# Mutating a minibinder against Mini-ribonuclease 3

The target is Mini-ribonuclease 3 from Lachnospiraceae.

Target sequence: MEEILDFLLKSFDIEKKEAREFSPLVLAYVGDAVYELIIRSILVSRGNRPVNKLNKDATSLVKAGAQADIIKLLKPELNEEEFVIFKRGRNSSPHTMAKNASMSDYKYATGFESLIGFLYLDNQFERALELVRLGLDRYLENEDIGVKIYE

Starting binder sequence: MSEADRRLVRILQRYVAGFRRLLAEAEAGGDLASIKRRSEALLRELQGKTKSPKLKALRADEIPSMTNLELSEFLVEIIFGAEDEVDGIPRAAR

The predicted pose of the binder on its target:
């Protein structure tokens, strides 16, 4: 299966870099967008609803607290490299934080985004989808969030 | 599966819960001096029980001089270190 990243880079005449060369925060920068794209794509594909409703549902799944809960449920499924990438992202979060999420949740979410970004940039998008699927299944099973992505 | 491993996991999880409570107090703007004293005591206890070189190397004697933000970050470091130690124990042993 050809990866969307390879088509993107070829279209812009960019040589692919090793995903392991990117800093954890750069990986999280990419992973933030990739994860949101996955979630928004799932929600839109389930039904053409008003954008404000779609945005509300997406926010409930992409906010730092949700990402933190999801990655904690995924820990047993990570291989050794994935776990290292996650921990590096979690540990690299900036020291100066305000916010609507605990410092612990924010750091876990950054680690999750670093992992998703790494998998995308390393041509492992199918693995990223597998993990997101597993994480969402467990998260929605354990929480009464009122968001429907299956059924 | 080792009984010592099961005991260590229970101990670490108990400390994680204690540090998370202290972090919540710090984030809520609680009494910083009280939070510091309890954090220092709890870390020294954990350092006597953990097998983690990272946790053993943490400087509990630096806690009195920390700002609220520095303490919160330090508490998170302790929590993550303890959770990582639990994750490093084979699941069949837990």
């Amino acid at each position: 299966m050809e990866e969307i990243l390879d088509f993107l880079l070829k279209s812009f005449d960019i040589e692919k870099k090793e995903a392991r060369e990117f800093s954890p925060l750069v990986l999280a920068y990419v992973g933030d967008a990739v994860y949101e794209l996955i979630i928004r794509s799932i929600l839109v594909s389930r039904g053409n609803r008003p954008v404000n409703k779609l945005n509300k549902d997406a926010t409930s799944l992409v906010k730092a607290g949700a990402q933190a809960d999801i990655i904690k449920l995924l820990k047993p499924e990570l291989n050794e490299e994935e776990f290292v990438i996650f921990k590096r992202g979690r540990n690299s979060s900036p020291h100066t934080m305000a916010k609507n999420a605990s410092m612990s949740d924010y750091k876990y979410a950054t680690g999750f985004e670093s992992l998703i970004g790494f998998l995308y940039l390393d041509n492992q998008f199918e693995r990223a989808l597998e993990l997101v699927r597993l994480g969402l299944d467990r998260y929605l099973e354990n929480e009464d969030i009122g968001v429907k992505i299956y059924e | 599966m080792s009984e010592a491993d099961r005991r260590l996991v229970r101990i670490l999880q108990r400390y994680v819960a204690g540090f998370r409570r202290l972090l919540a107090e710090a984030e809520a703007g609680g009494d910083l001096a009280s939070i510091k004293r309890r954090s220092e005591a709890l870390l020294r206890e954990l350092q006597g029980k953990t097998k983690s070189p990272k946790l053993k190397a943490l400087r509990a004697d630096e806690i009195p001089s920390m700002t609220n933000l520095e303490l919160s970050e330090f508490l998170v470091e302790i929590i993550f270190g303890a959770e990582d130690e639990v994750d490093g124990i084979p699941r069949a042993a837990r």

All structures and effects described here are computed predictions, and none has been checked by experiment.

## 1. R20Y

Arg20, on the binder's helix 1, hydrogen-bonds to target Ser104 and lies near target Lys72. Does R20Y send binding up, down, or leave it flat?

Prediction: Up, by a large margin. Tyr20 keeps the hydrogen bond to Ser104, rests against that residue and also hydrogen-bonds to Lys72, although binder Ser72 loses contact with target Met103. Replacing repulsion between positive charges with a hydrogen bond probably explains the gain. This mutant becomes the parent, the design on which further mutations are made.

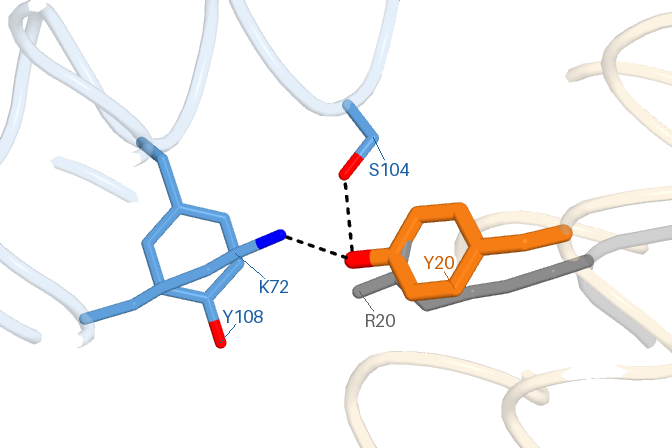
R20Y with target Lys72, Ser104 and Tyr108, showing the old side chain in gray, the new one in orange and target residues in blue. These views use one predicted model apiece and draw its polar contacts as dashes; the description keeps to bonds found in a majority of the models.

## 2. D84Q

Asp84, on the binder's helix 5, forms a salt bridge with target Arg90. What does D84Q do to binding?

Prediction: It severely impairs binding. The mutant cannot be placed reliably on the target, plausibly because neutral glutamine cannot replace the charge pairing with Arg90. The parent keeps Asp84.

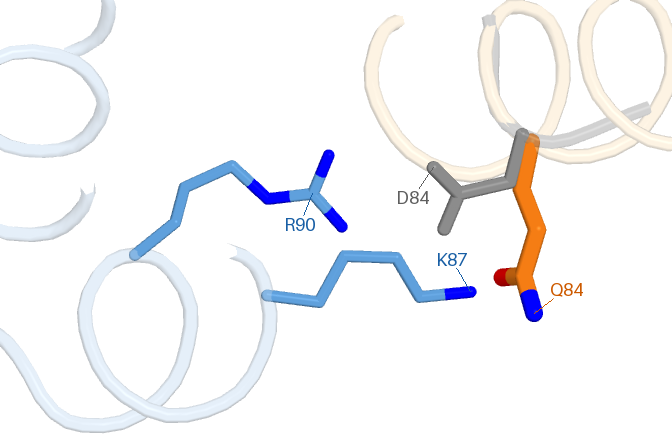
D84Q laid onto the parent's pose, with target Lys87 and Arg90.

## 3. F80W

Binder Phe80, on helix 5, nestles among target Arg90, Ser104, Lys107 and Tyr108. Is F80W likely to make the binder stickier?

Prediction: No, likely far less sticky. No dependable bound arrangement emerges. Tryptophan is also aromatic, but its larger ring system may not fit the space between these target residues. Phe80 stays.

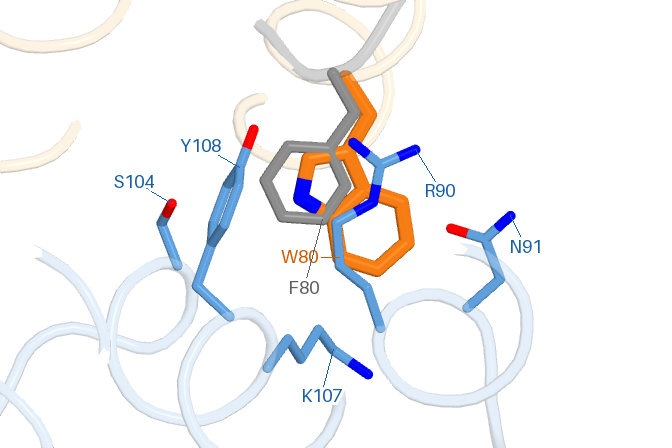
F80W with target Arg90, Asn91, Ser104, Lys107 and Tyr108.

## 4. D87S

Binder Asp87, on helix 5, lies against target Lys75 and Phe83 and forms a salt bridge with the lysine. Could D87S cost the binder some of its grip?

Prediction: Yes, the grip loosens. Ser87 only grazes Lys75 and Phe83. A short, neutral side chain probably gives up both charge attraction and packing, and the mutation is dropped.

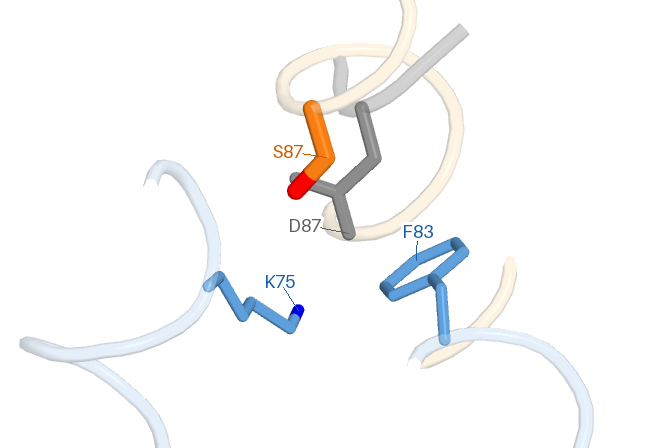
D87S with target Lys75 and Phe83.

## 5. E27D and L69W

On the binder's helix 1, Glu27 touches target Met97 and Ser102 and hydrogen-bonds to the backbone of target Met103. Binder Leu69, on helix 5, also touches Met97. With E27D and L69W together, is binding up, down, or flat?

Prediction: Down. Asp27 loses the hydrogen bond and only brushes Ser102 and Met103, while Trp69 lies against Met97 and Met103. Binder Ser72 regains contact with Met103, but binder Glu83 stops packing against target Tyr108. Aspartate may be too short to reach the backbone, though the mutations' effects cannot be separated. Neither is kept.

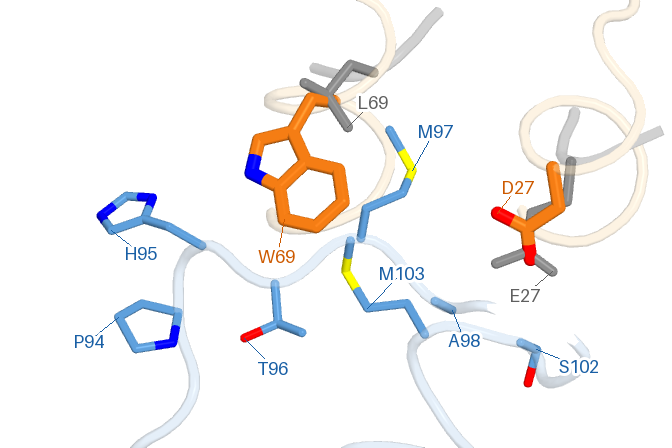
L69W and E27D with the target stretch from Pro94 to Ala98, plus Ser102 and Met103.

## 6. F80D

The ring of binder Phe80 contacts target Arg90, Ser104, Lys107 and Tyr108. How does F80D, which puts a negative charge there, affect binding?

Prediction: It greatly impairs binding, leaving no trustworthy model of the complex. Although Arg90 and Lys107 are positive, their long side chains also offer nonpolar surface, and this site seems to need a ring's packing more than an opposite charge. The parent is unchanged.

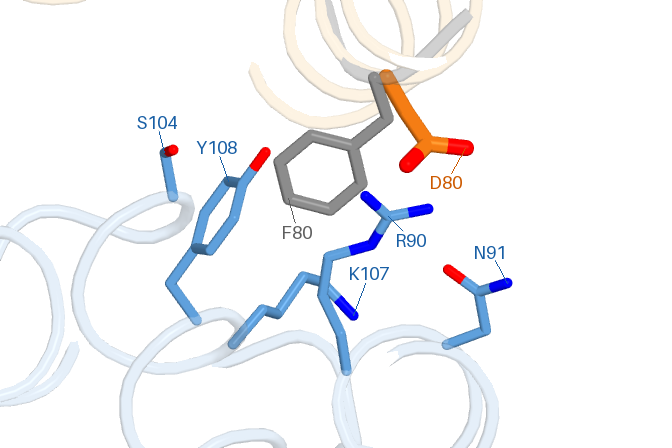
F80D laid onto the parent's pose, with target Arg90, Asn91, Ser104, Lys107 and Tyr108.

## 7. E73K

Binder Glu73, on helix 5, rests against target His95 and Met103. Is the charge reversal E73K likely to make the binder stickier?

Prediction: Yes, likely stickier. Lys73 touches the same residues, so the contacts do not explain the improvement. The new parent carries R20Y and E73K.

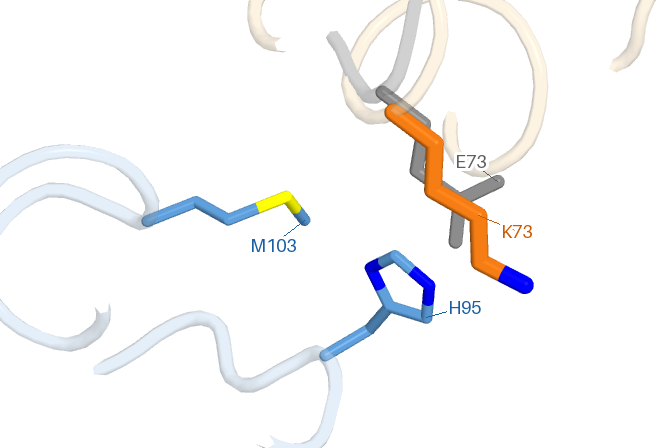
E73K with target His95 and Met103.

## 8. L69M and D87S

Binder Leu69 touches target Met97, while binder Asp87 meets target Phe83 and pairs with target Lys75. Could combining L69M and D87S weaken the binder's grip?

Prediction: Yes, the grip loosens sharply. Met69 makes only glancing contact with target His95 and Met103, and Ser87 scarcely reaches Lys75. The lost salt bridge probably contributes, since D87S alone hurts an earlier parent, but the share due to L69M is unknown. Both mutations are discarded.

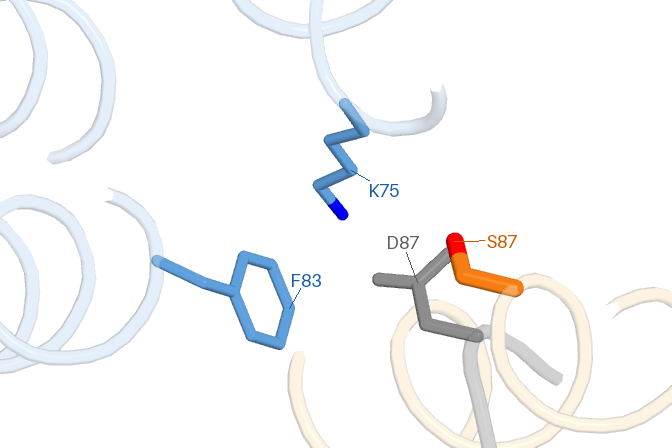
The D87S mutation of this mutant, with target Lys75 and Phe83.

## 9. K36Q and P90K

Neither binder Lys36, on helix 2, nor binder Pro90, on helix 5, has a lasting contact with the target. Do K36Q and P90K move binding up or down, or leave it flat?

Prediction: Up, and by a lot. Gln36 and Lys90 also lack lasting contacts, but binder Arg91 now forms a salt bridge with target Glu80, hydrogen-bonds to the backbone of target Leu78 and leans on target Phe83. Removing proline may let the end of the helix position Arg91 better, though neither mutation is tried alone. Both join R20Y and E73K in the parent.

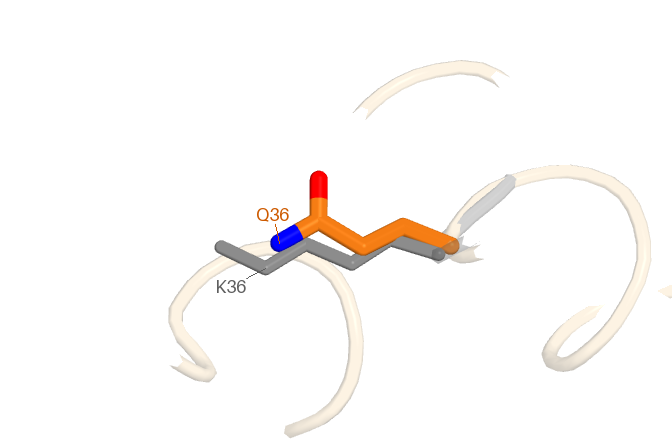
K36Q, with no target residue close enough to be drawn.

## 10. V76F

Binder Val76, on helix 5, sits against target Met103 and Lys107. What does the bulkier side chain of V76F do to binding?

Prediction: It strongly impairs binding. Phe76 adds contacts with target His95 and Ser104, and binder Arg94 gains a hydrogen bond to the backbone of target Pro76. However, binder Tyr20 loses its bond to target Lys72, and binder Glu27 loses its contact with target Ser102 and its bond to the Met103 backbone. The ring may wedge helix 1 away from the target, outweighing the local gains. Val76 stays.

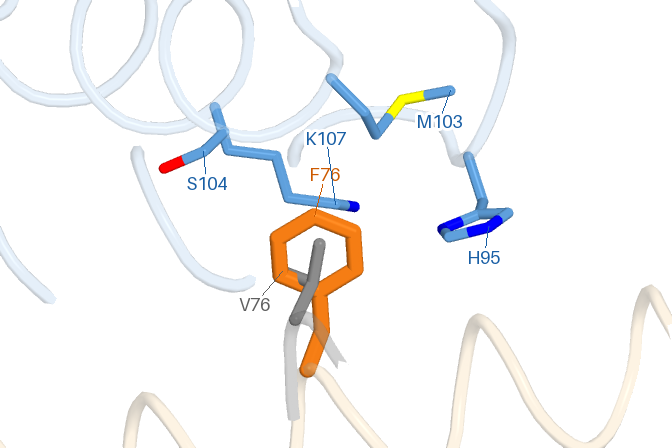
V76F with target His95, Met103, Ser104 and Lys107.

## 11. D84E

Binder Asp84 pairs with target Arg90, and D84E lengthens the side chain while keeping its charge. Is this mutant likely to be stickier?

Prediction: No, likely much less sticky. Its position on the target becomes uncertain. Charge alone appears insufficient here, and the salt bridge may depend on aspartate's shorter reach. The parent stands.

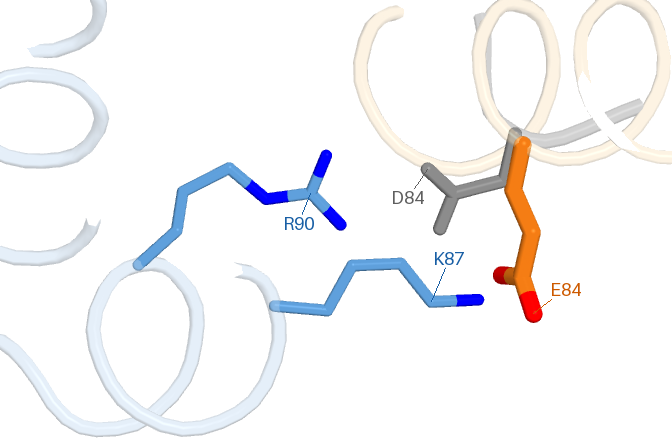
D84E laid onto the parent's pose, with target Lys87 and Arg90.

## 12. E83F

Binder Glu83, on helix 5, lies against target Tyr108 and hydrogen-bonds to it. Could E83F cost the binder some grip?

Prediction: Yes, a great deal. The mutant has no convincing placement on the target. Phenylalanine could in principle pack against tyrosine, but it cannot supply the hydrogen bond, which may be what matters. Glu83 is retained.

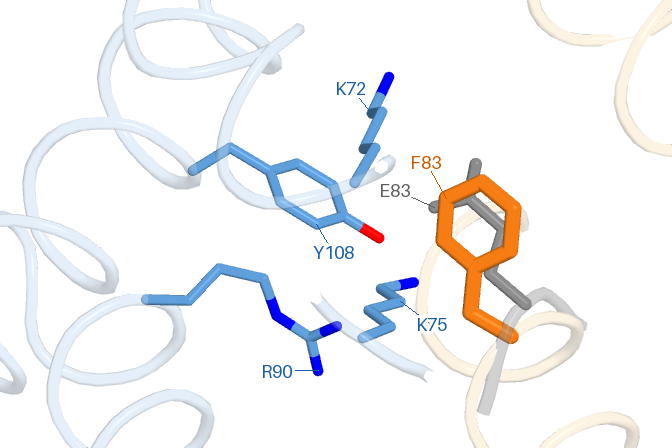
E83F laid onto the parent's pose, with target Lys72, Lys75, Arg90 and Tyr108.

## 13. E83L

E83L replaces binder Glu83, the hydrogen-bond partner of target Tyr108, with a nonpolar residue of similar size. Is binding up, down, or flat?

Prediction: Far down, with no reliable bound structure. Since leucine fares poorly just as phenylalanine does, loss of the carboxylate is a likelier cause than excess bulk. The mutation is not kept.

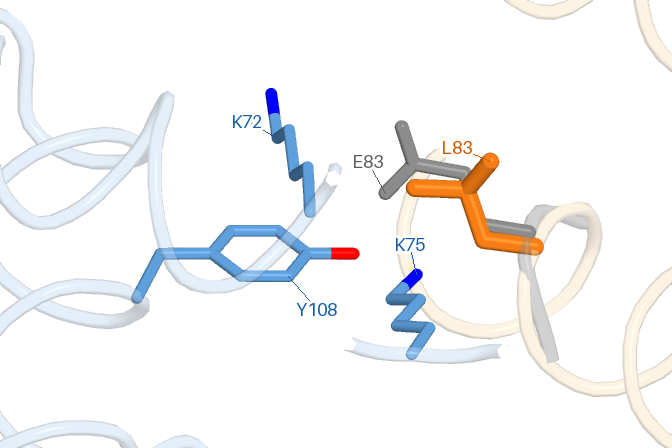
E83L laid onto the parent's pose, with target Lys72, Lys75 and Tyr108.

## 14. L69A

In the current parent, binder Leu69 makes light contact with target Met97. What effect does L69A have on binding?

Prediction: It leaves binding about unchanged. Ala69 has no persistent contact with the target, which suggests that leucine contributes little in this parent. With no clear gain, Leu69 remains.

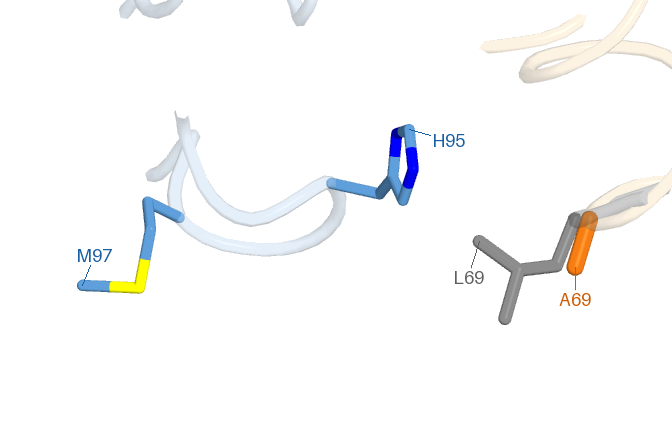
L69A with target His95 and Met97.

## 15. D84Q

Binder Asp84 still forms its salt bridge with target Arg90, in a parent that now includes E73K, K36Q and P90K. Is D84Q likely to make this version stickier?

Prediction: No, likely far less sticky. Again the mutant finds no well-defined place on the target. The contacts gained by binder Arg91 apparently cannot make up for losing Asp84, so the parent is unchanged.

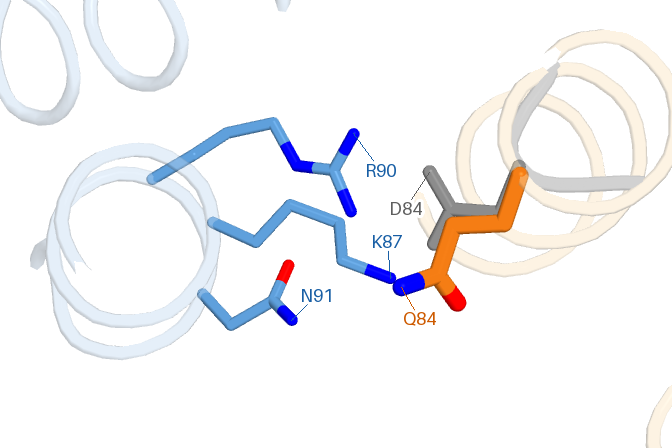
D84Q laid onto the parent's pose, with target Lys87, Arg90 and Asn91.

## 16. Y20H and F80L

Binder Tyr20 hydrogen-bonds to target Lys72 and Ser104, while binder Phe80 contacts target Arg90, Ser104, Lys107 and Tyr108. Could Y20H with F80L reduce the binder's grip?

Prediction: Yes, the grip loosens greatly. His20 only skims Lys72 and Ser104, and Leu80 loses Ser104 while keeping its other neighbors. Both replacements may be too small to reach their partners, but the loss cannot be assigned to either alone. Neither is carried forward.

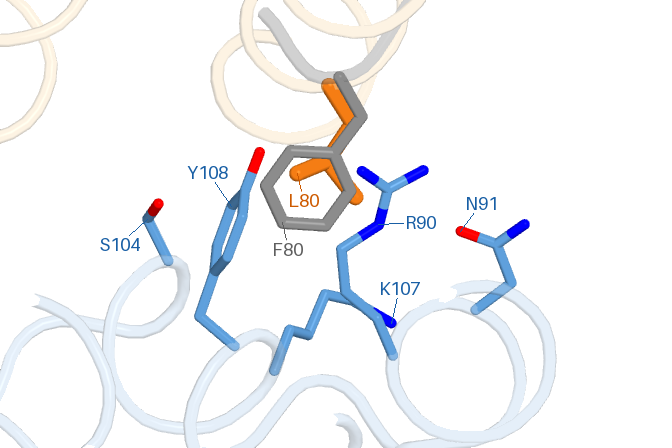
The F80L mutation of this mutant, with target Arg90, Asn91, Ser104, Lys107 and Tyr108.

## 17. E83K

E83K reverses the charge of binder Glu83, which touches and hydrogen-bonds to target Tyr108. Does binding go up, go down, or stay flat?

Prediction: Steeply down, and the complex cannot be modelled with confidence. Like phenylalanine and leucine, lysine lacks a carboxylate to accept a hydrogen bond from Tyr108, which is the likely common cause. Nearby target Lys72 and Lys75 may also repel it. The parent keeps Glu83.

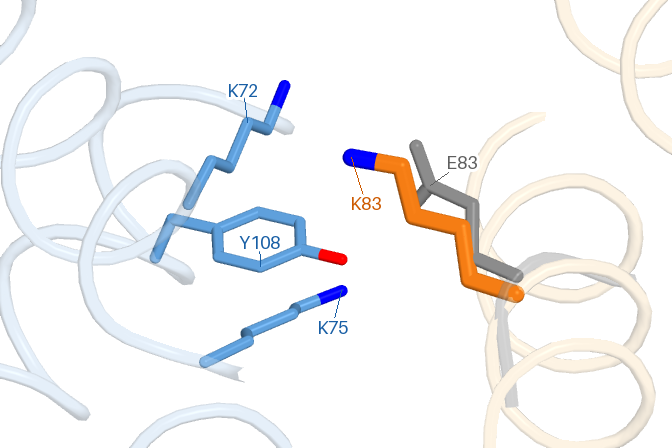
E83K laid onto the parent's pose, with target Lys72, Lys75 and Tyr108.

## Which design comes out best?

The best design carries R20Y, K36Q, E73K and P90K. It is predicted to bind far better than the starting binder, and its interface is modelled with confidence.

Final binder sequence: MSEADRRLVRILQRYVAGFYRLLAEAEAGGDLASIQRRSEALLRELQGKTKSPKLKALRADEIPSMTNLELSKFLVEIIFGAEDEVDGIKRAAR

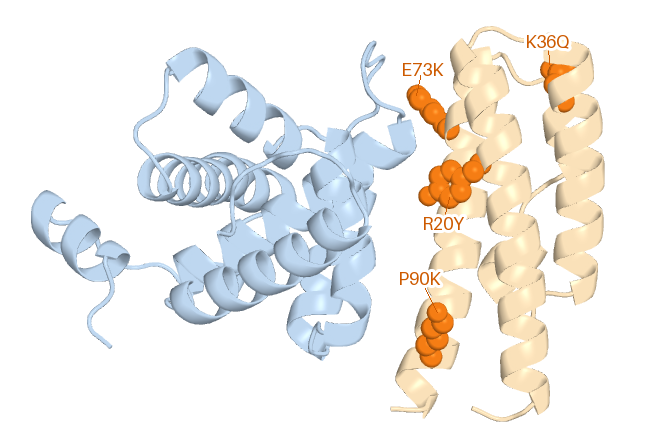
The whole final complex, with the target in pale blue, the binder in pale orange and the side chains that differ from the start as orange spheres.

## What does this target want from a binder?

The predictions favor a closely fitted nonpolar patch beside a run of acidic residues on the binder's helix 5. Binder Val76 suits target Met103 and Lys107, and binder Phe80 fits among target Arg90, Ser104, Lys107 and Tyr108. Binder Glu83, Asp84 and Asp87 supply carboxylates for target Tyr108, Arg90 and Lys75, respectively.

On the binder's helix 1, they favor Tyr20 for hydrogen bonds to target Lys72 and Ser104, and probably Glu27 for its reach to the backbone of target Met103. Near the binder's C-terminus, Arg91 engages target Glu80, Phe83 and the backbone of Lys75 and Leu78, while binder Arg94 also bonds to that Leu78 backbone. Arg91 joins the interface when K36Q and P90K arrive together, so residues without target contacts of their own can matter. Lysine is preferred to glutamate at binder position 73 for reasons that remain unclear, and position 69 tolerates alanine.

The predictions argue against arginine at binder position 20, a bulky ring at 76, tryptophan or aspartate at 80, and removing the negative charge at 83, 84 or 87. Even glutamate in place of Asp84 is disfavored, suggesting that side chains here must match the target in length as well as charge.